The target was an R3H domain-containing protein from the Patescibacteria group.

Target sequence: MDETEMRAYIKEFVEKMGIIVESVEVVVVAAHQIYSIKTPDSKQLIGPQGEHLRALNYIFRRSIEKKTNTKDSRIVVDVNGYQHKQLSELEQKATLLAERVRTFKSSADMTPMSAYERMIVHSMFSEDKNITTESEGFGATRHVVLRYKESI

Starting minibinder sequence: MTRDEIVDRVIELIEKSDGMSPELREKFSRLMSIISKLPESNLEELQALYEEVMRKFYPEEFEKELQ

Structure prediction before any mutation:
């Protein structure tokens, strides 16, 4: 699905749930397309501790994979910038740590983060010549480790 | 039903919807909370809530699923 079709699908889907949608805007962060819903009804879409937004992202990923017969969708749905702010901060922290890893040829543990956030960090460095990433820990401790690798 | 089958059915119901009553929206909110915890969430809890919603709000479609 192209960007225009995606914005329309997201808008119609969310409106059927009784949510007023003012617009759906798109930005790219860390090779992911983030579709941000602008709405006065954001609390209903975000839910306690972001639970509803996580479910919405799962639902959209499932629906798009079936419609396009693809896997590994790089599409994120956001509401009034809730996730976008968190992703920008994550990117900044990961970039800073990666600079230290390159400089000292070392490794660095990031703080615990969600599976979604780990996916973003892994994607940031997937083609980096000197940084590899690995998920470590269990449950609430699970996080990404940045490691130096020699380029060929 | 599997988790994926339930989620797919929920997607279809929303896509075909002409709007939701406040009571139905509350039930979908509870479904969303359970879905947010996949794959760790309890399938029995998900299926029970799904069946509750289908029996009350979509009884004809639920009967077809049982066949």
């Amino acid at each position: 699905m192209d960007e225009t079709e995606m914005r329309a699908y997201i808008k119609e889907f969310v409106e059927k749930m009784g949510i007023i949608v003012e617009s759906v805007e798109v930005v790219v962060v860390a090779a992911h397309q983030i579709y941000s819903i602008k709405t006065p009804d954001s609390k209903q879409l975000i839910g306690p501790q972001g639970e509803h937004l996580r479910a919405l992202n799962y639902i959209f990923r499932r629906s798009i994979e079936k419609k396009t017969n693809t896997k590994d969708s790089r599409i994120v749905v956001d509401v009034n910038g809730y996730q976008h702010k968190q992703l920008s901060e994550l990117e900044q922290k990961a970039t800073l740590l990666a600079e230290r890893v390159r400089t000292f040829k070392s490794s660095a543990d990031m703080t615990p983060m969600s599976a979604y956030e780990r996916m973003i960090v892994h994607s940031m460095f997937s083609e980096d010549k000197n940084i590899t990433t690995e998920s470590e820990g269990f449950g609430a401790t699970r996080h990404v480790v940045l490691r130096y690798k020699e380029s060929i | 039903m599997t988790r994926d089958e339930i989620v797919d059915r929920v997607i279809e119901l929303i896509e075909k919807s002409d709007g939701m009553s406040p009571e139905l929206r509350e039930k979908f909110s509870r479904l969303m909370s359970i879905i947010s915890k996949l794959p760790e969430s309890n399938l029995e809890e998900l299926q029970a809530l799904y069946e509750e919603v289908m029996r009350k709000f979509y009884p004809e479609e639920f009967e077809k699923e049982l066949q």

All structures and effects on binding described here were computed, and none has been tested by experiment.

In round 1, introducing Arg3Lys and Glu12Ser into the binder left its predicted affinity about the same. Both positions lay in the first helix and made no stable contact with the target before or after substitution, which probably explained the tolerance. The starting design remained the parent sequence.

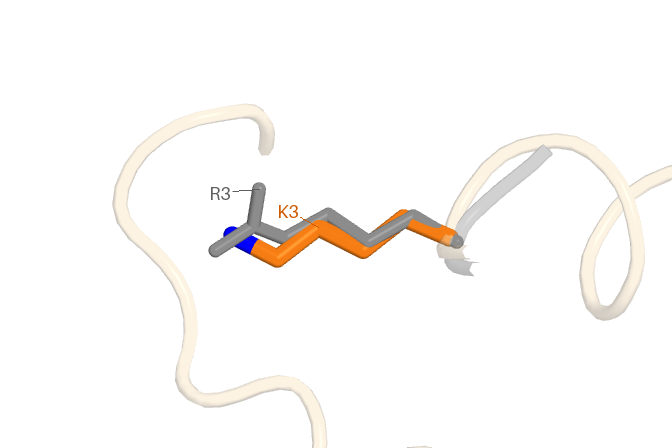
The binder's Arg3Lys substitution, with the old side chain in gray and the new in orange; target residues, blue in the close-ups, are too distant to appear here. Dashes in these pictures mark polar contacts in a single prediction; some don't hold up in repeat predictions, and the text doesn't count them.

Round 2 evaluated Ile14Tyr with Glu15His, both in the first helix, and the resulting binder was predicted to be looser than the parent sequence. Tyr14 kept the isoleucine's packing against target Phe13 and Met17, and added contacts with target Lys16 and a hydrogen bond to the Phe13 backbone. His15 still met target Tyr9 and Phe13 and bonded to Ser63, but lacked the glutamate's salt bridge to target Lys67. Losing that charge pair may have outweighed the gains, although the substitutions were not separated. Neither was kept.

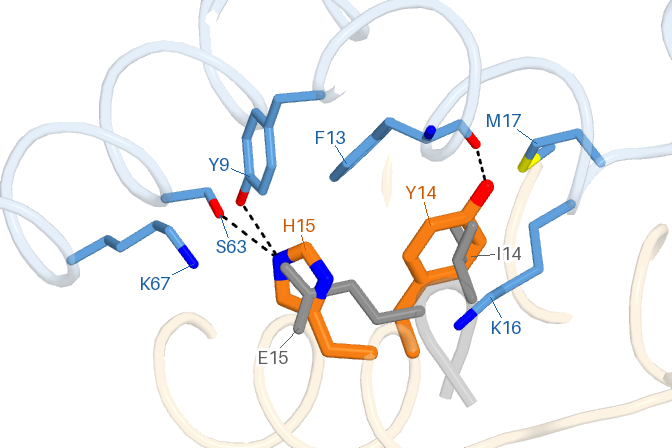
Glu15His and Ile14Tyr in the binder, with target Tyr9, Phe13, Lys16, Met17, Ser63 and Lys67.

Swapped into the second helix in round 3, Ser33Asp and Lys37Tyr boosted modeled binding. Ser33 had hydrogen-bonded to target Glu51, whereas Asp33 bonded to target His52, despite bringing its negative charge close to Glu51. Lys37 had only grazed Glu51, while Tyr37 lay against both that residue and target Arg54. An aromatic ring offers a broad surface to such long side chains and may have contributed, but this round could not apportion the gain. The double variant became the parent sequence.

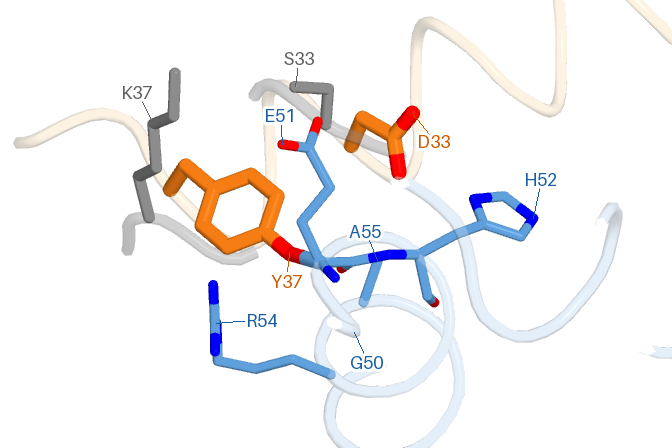
Ser33Asp and Lys37Tyr in the binder, near target Glu51, His52, Arg54 and Ala55.

For Met32Leu, in round 4, predicted binding was lower. From the second helix, Met32 had reached both Met17 and Ile59 of the target, while leucine retained only Ile59. The shorter, branched side chain apparently covered less of this hydrophobic patch and found no other surface in exchange. Methionine was retained.

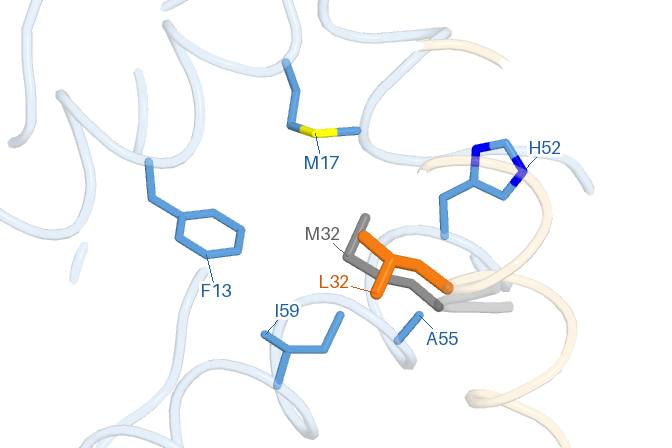
Met32Leu in the binder, with target Phe13, Met17, His52, Ala55 and Ile59.

In round 5, the variant combining Arg3Lys and Met32Leu showed impaired binding in the model. Position 3 again stayed clear of the target, and Leu32 again touched target Ile59 without reaching Met17. Since Met32Leu alone had given a similar result, it was the likely cause. New contacts from binder Asp4 and Leu38 to target Tyr58 did not rescue the variant, which was discarded.

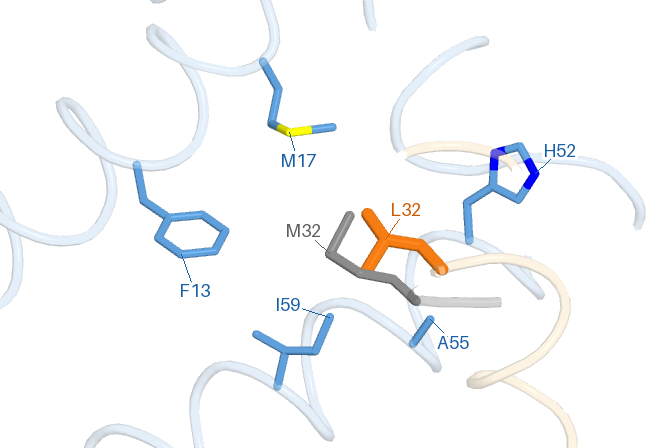
The binder's Met32Leu substitution, shown among target Phe13, Met17, His52, Ala55 and Ile59.

Introducing Glu15Asp and Ser36Thr in round 6 sharply lowered the predicted affinity. Asp15 kept the hydrogen bonds to target Tyr9 and Lys16, but lost the packing on Tyr9 and Phe13, the bond to Ser63 and the salt bridge to Lys67. In the second helix, Thr36 added target Arg54 to the serine's contact with Ala55. Aspartate carries the same charge as glutamate on a shorter side chain, so insufficient reach was a plausible explanation, though an effect of threonine could not be excluded. The parent sequence was unchanged.

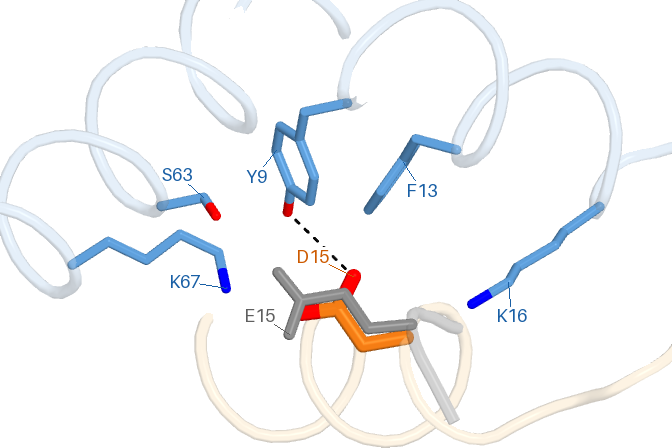
Glu15Asp in the binder, facing target Tyr9, Phe13, Lys16, Ser63 and Lys67.

Round 7 examined Phe28Leu, in the second helix, which gave a binder expected to be weaker than the parent sequence. The phenylalanine ring had rested against target Met17, which leucine scarcely reached. Aromatic rings pair well with methionine, and the smaller side chain may have left it less well covered. Phe28 was kept.

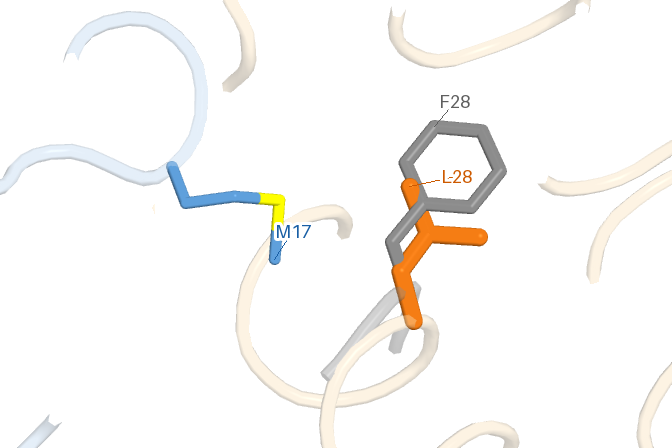
Phe28Leu in the binder, beside target Met17.

When placed in the parent sequence in round 8, Tyr37Lys and Val53Thr severely impaired modeled binding. Restoring lysine gave up the ring's packing against target Glu51 and Arg54, leaving only a glancing contact with Glu51. Position 53, in the third helix, had no persistent target contact with either side chain. The loss of tyrosine was the more direct explanation, although a polar threonine might also have disturbed the binder's own fold. Both substitutions were dropped.

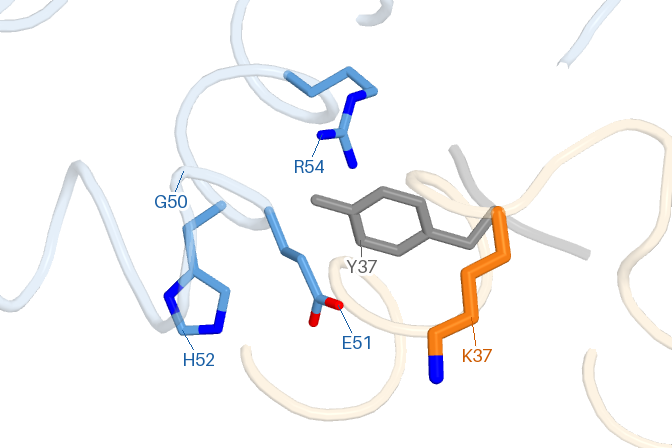
Tyr37Lys in the binder, with target Gly50, Glu51, His52 and Arg54.

For Met32Tyr together with Ile35Leu, in round 9, computed binding was much lower. Tyr32 preserved the contacts with target Met17 and Ile59 and extended to His52 and Ala55. A turn further along the helix, Leu35 kept target Ile59 but lost the isoleucine's packing on Tyr58. Binder Met20, Phe28 and Ser36 also lost contacts, suggesting that the bulky ring, the altered branching or both had shifted the fit. The pair was not carried forward.

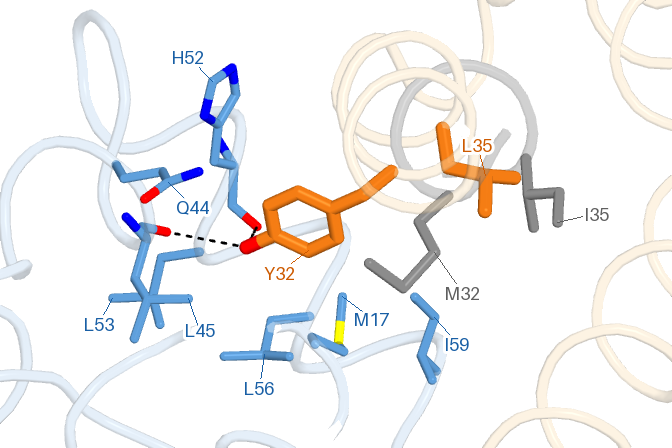
Met32Tyr and Ile35Leu in the binder, with target residues including Met17, His52, Leu56 and Ile59.

In round 10, the Met32Ile variant was essentially unchanged in predicted binding. Isoleucine gave up target Met17 and Ile59 and settled instead against His52, Ala55 and Leu56. Unlike leucine, it appeared to replace the lost packing, implying that contact with Met17 was not itself essential at this position. With no gain, Met32 stayed in the parent sequence.

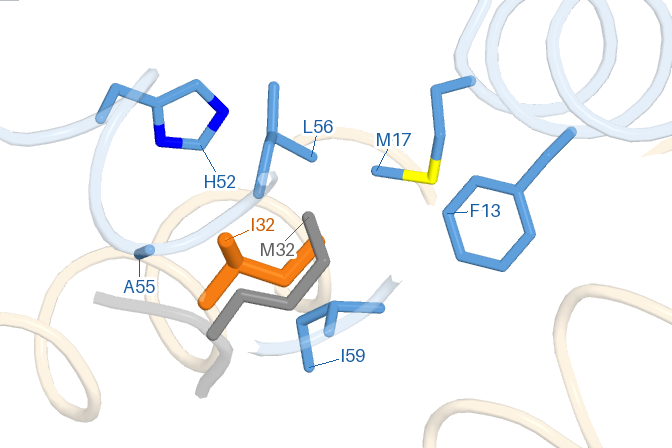
Met32Ile in the binder, surrounded by target Phe13, Met17, His52, Ala55, Leu56 and Ile59.

Introducing Ile11His in round 11 greatly reduced the predicted affinity. Ile11 had projected from the first helix onto target Ile59, Arg62 and Ser63. The histidine variant could not be placed reliably on the target, so its contacts could not be interpreted. A rigid, polar ring was presumably ill suited to a site that had accommodated an aliphatic side chain, and the substitution was rejected.

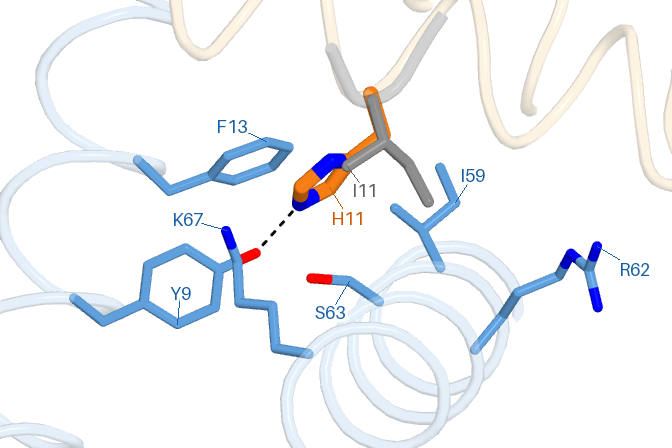
Ile11His in the binder, drawn with target Tyr9, Phe13, Ile59, Arg62, Ser63 and Lys67.

Round 12 tested Ile11Ser, and the resulting binder was predicted to be looser than the parent sequence. Serine only brushed target Phe13 and Ile59, and a new salt bridge between binder Glu12 and target Lys66 did not make up the difference. Together with the larger loss for histidine, this suggested a need for nonpolar bulk, with an underfilled site being less costly than a mismatched ring. Ile11 was retained.

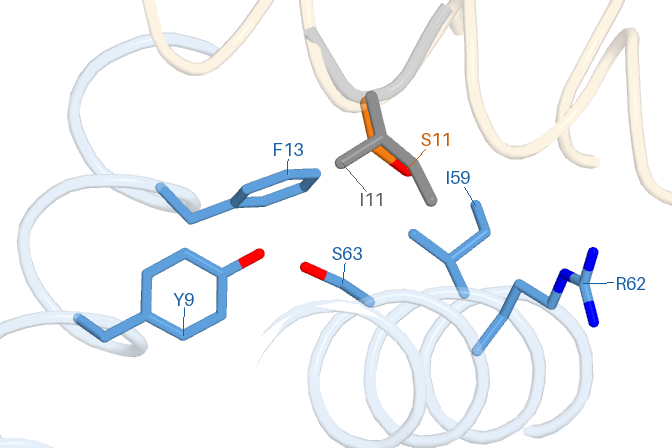
Ile11Ser in the binder, with target Tyr9, Phe13, Ile59, Arg62 and Ser63.

Swapped into the first helix in round 13, Val7Trp strongly impaired modeled binding. Valine had sat against target Arg62, whereas tryptophan lay on Tyr58 and Ile59. Elsewhere, binder Ile14 lost target Met17 and binder Met32 lost target Ile59. The large indole may therefore have made its own contacts at the expense of the packing of both helices. Valine stayed in place.

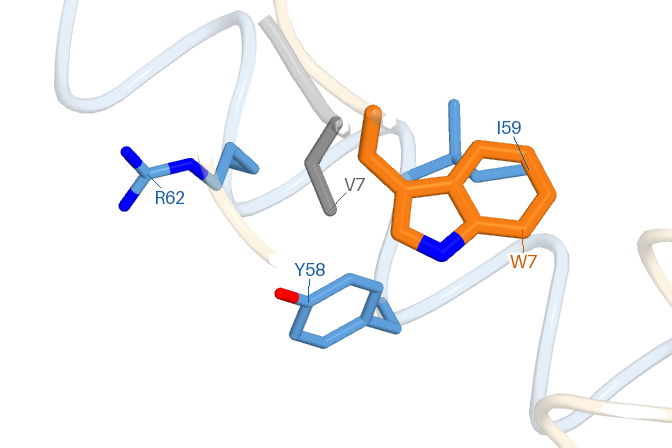
Val7Trp in the binder, next to target Tyr58, Ile59 and Arg62.

For Asp33Ala, in round 14, predicted binding was lower. Alanine packed against target Glu51 and removed the close approach of like charges, but could not hydrogen-bond to target His52. That bond was apparently worth more than relief from the repulsion. This single substitution supported a contribution from Asp33, which was kept.

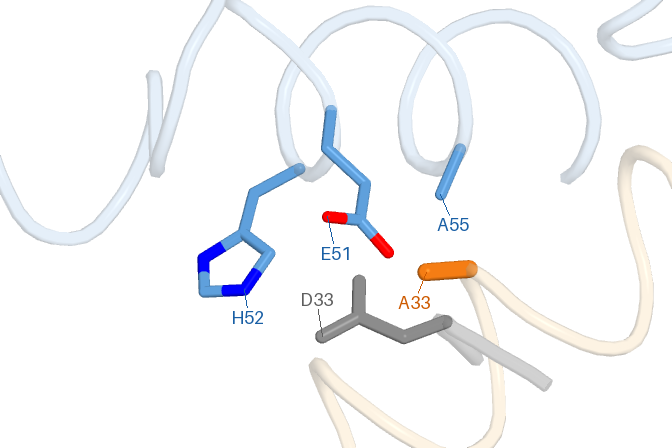
Asp33Ala in the binder, with target Glu51, His52 and Ala55.

In round 15, the variant carrying Glu15Tyr and Asp33Asn was markedly impaired in computed binding. Tyr15 packed on target Tyr9, Glu12 and Phe13 and hydrogen-bonded to that glutamate, but lost the bonds to Tyr9 and Ser63 and the salt bridge to Lys67. Asn33 made only marginal contact with target Glu51 and Ala55 and did not bond to His52. Either loss could have contributed, and every replacement of binder Glu15 had forfeited the Lys67 pairing, though always alongside another substitution. The variant was set aside.

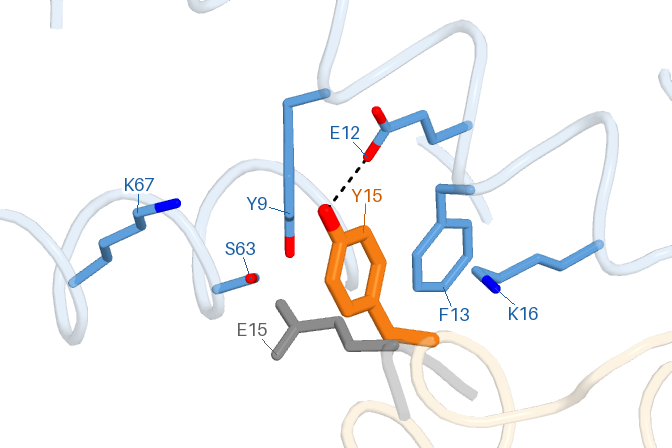
Glu15Tyr in the binder, with target Tyr9, Glu12, Phe13, Lys16, Ser63 and Lys67.

Introducing Met32Leu and Tyr37Lys in round 16 lowered the predicted affinity substantially. Leu32 once more lost target Met17, and Lys37 made no lasting contact in place of the tyrosine's packing on target Glu51 and Arg54. The decline exceeded that for Met32Leu alone, which pointed to a separate contribution from Tyr37. Neither substitution was adopted.

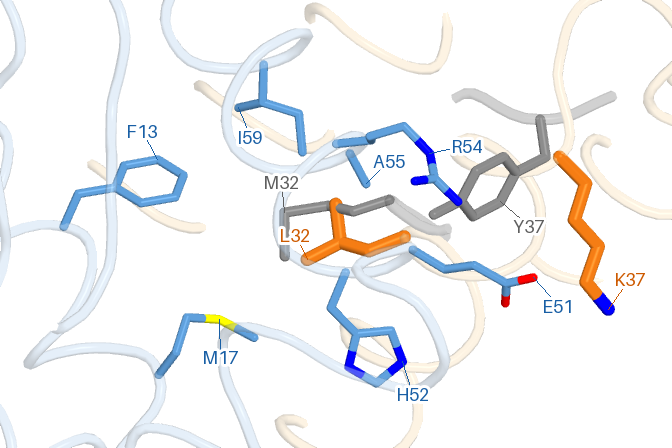
Met32Leu and Tyr37Lys in the binder, with target residues including Met17, Glu51, Arg54 and Ile59.

Round 17 evaluated Asp8Asn, in the first helix, and the binder was predicted to be about as tight as the parent sequence. The neutral amide lost the salt bridges to target Arg62 and Lys66 but still packed against Lys66. Those charge pairs evidently added little, perhaps because surface salt bridges compete with water. The parent sequence kept Asp8.

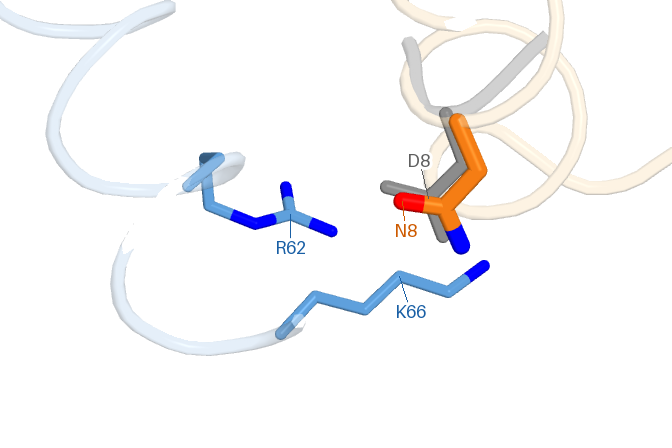
Asp8Asn in the binder, opposite target Arg62 and Lys66.

Placed in the second helix in round 18, Ser29Ile boosted modeled binding. Serine had made only slight contact with target Met17 and His52, whereas isoleucine packed against His52, probably giving the ring a better nonpolar surface to rest on. Binder Ser17 also gained contacts with target Lys16, while binder Phe28 lost its packing on target Met17, so part of the effect may have been indirect. The substitution was carried forward.

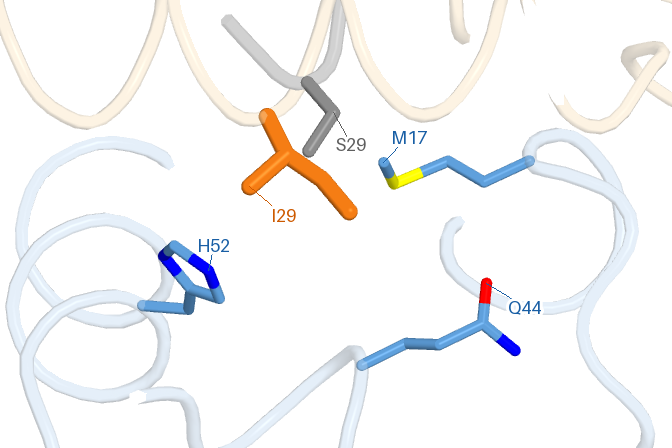
Ser29Ile in the binder, with target Met17, Gln44 and His52.

The best design overall thus combined Ser29Ile, Ser33Asp and Lys37Tyr. It was predicted to bind far better than the starting design, with a confidently modeled interface.

Final sequence: MTRDEIVDRVIELIEKSDGMSPELREKFIRLMDIISYLPESNLEELQALYEEVMRKFYPEEFEKELQ

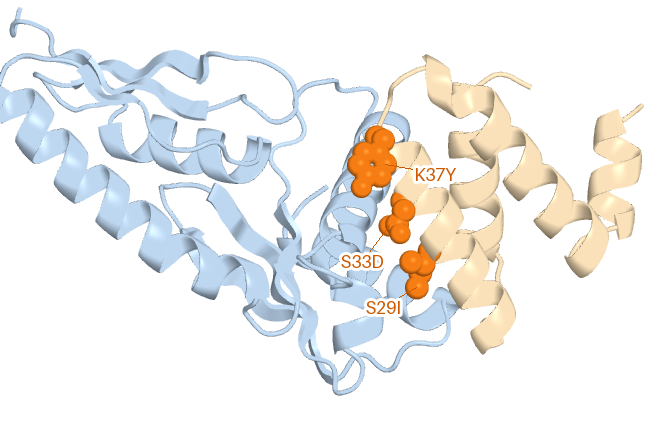
The final complex, with the target in pale blue, the binder in pale orange and the side chains that differ from the start as orange spheres.

Overall, the predictions favored a closely fitted nonpolar center. In the binder, this meant isoleucine at position 11 against target Ile59, Arg62 and Ser63, a compact valine at 7, and methionine or isoleucine at 32. Phenylalanine was preferred to leucine at 28, although its contact with target Met17 did not persist in the final model. Binder Ile14 and Ile35 completed this surface but were never varied alone.

Around that center, the models favored binder Ile29 and a hydrogen-bonding Asp33 against target His52, and aromatic Tyr37 against target Arg54. Position 15 appeared to need the length and charge of glutamate to reach target Lys67, though that evidence came from paired substitutions. The charge at binder position 8 was dispensable, and positions 3 and 12 tolerated the changes tried. The predictions argued against polar residues at 11, tryptophan at 7, leucine at 32, alanine at 33 and lysine at 37, and against large rings that gained local contacts while disturbing the surrounding packing.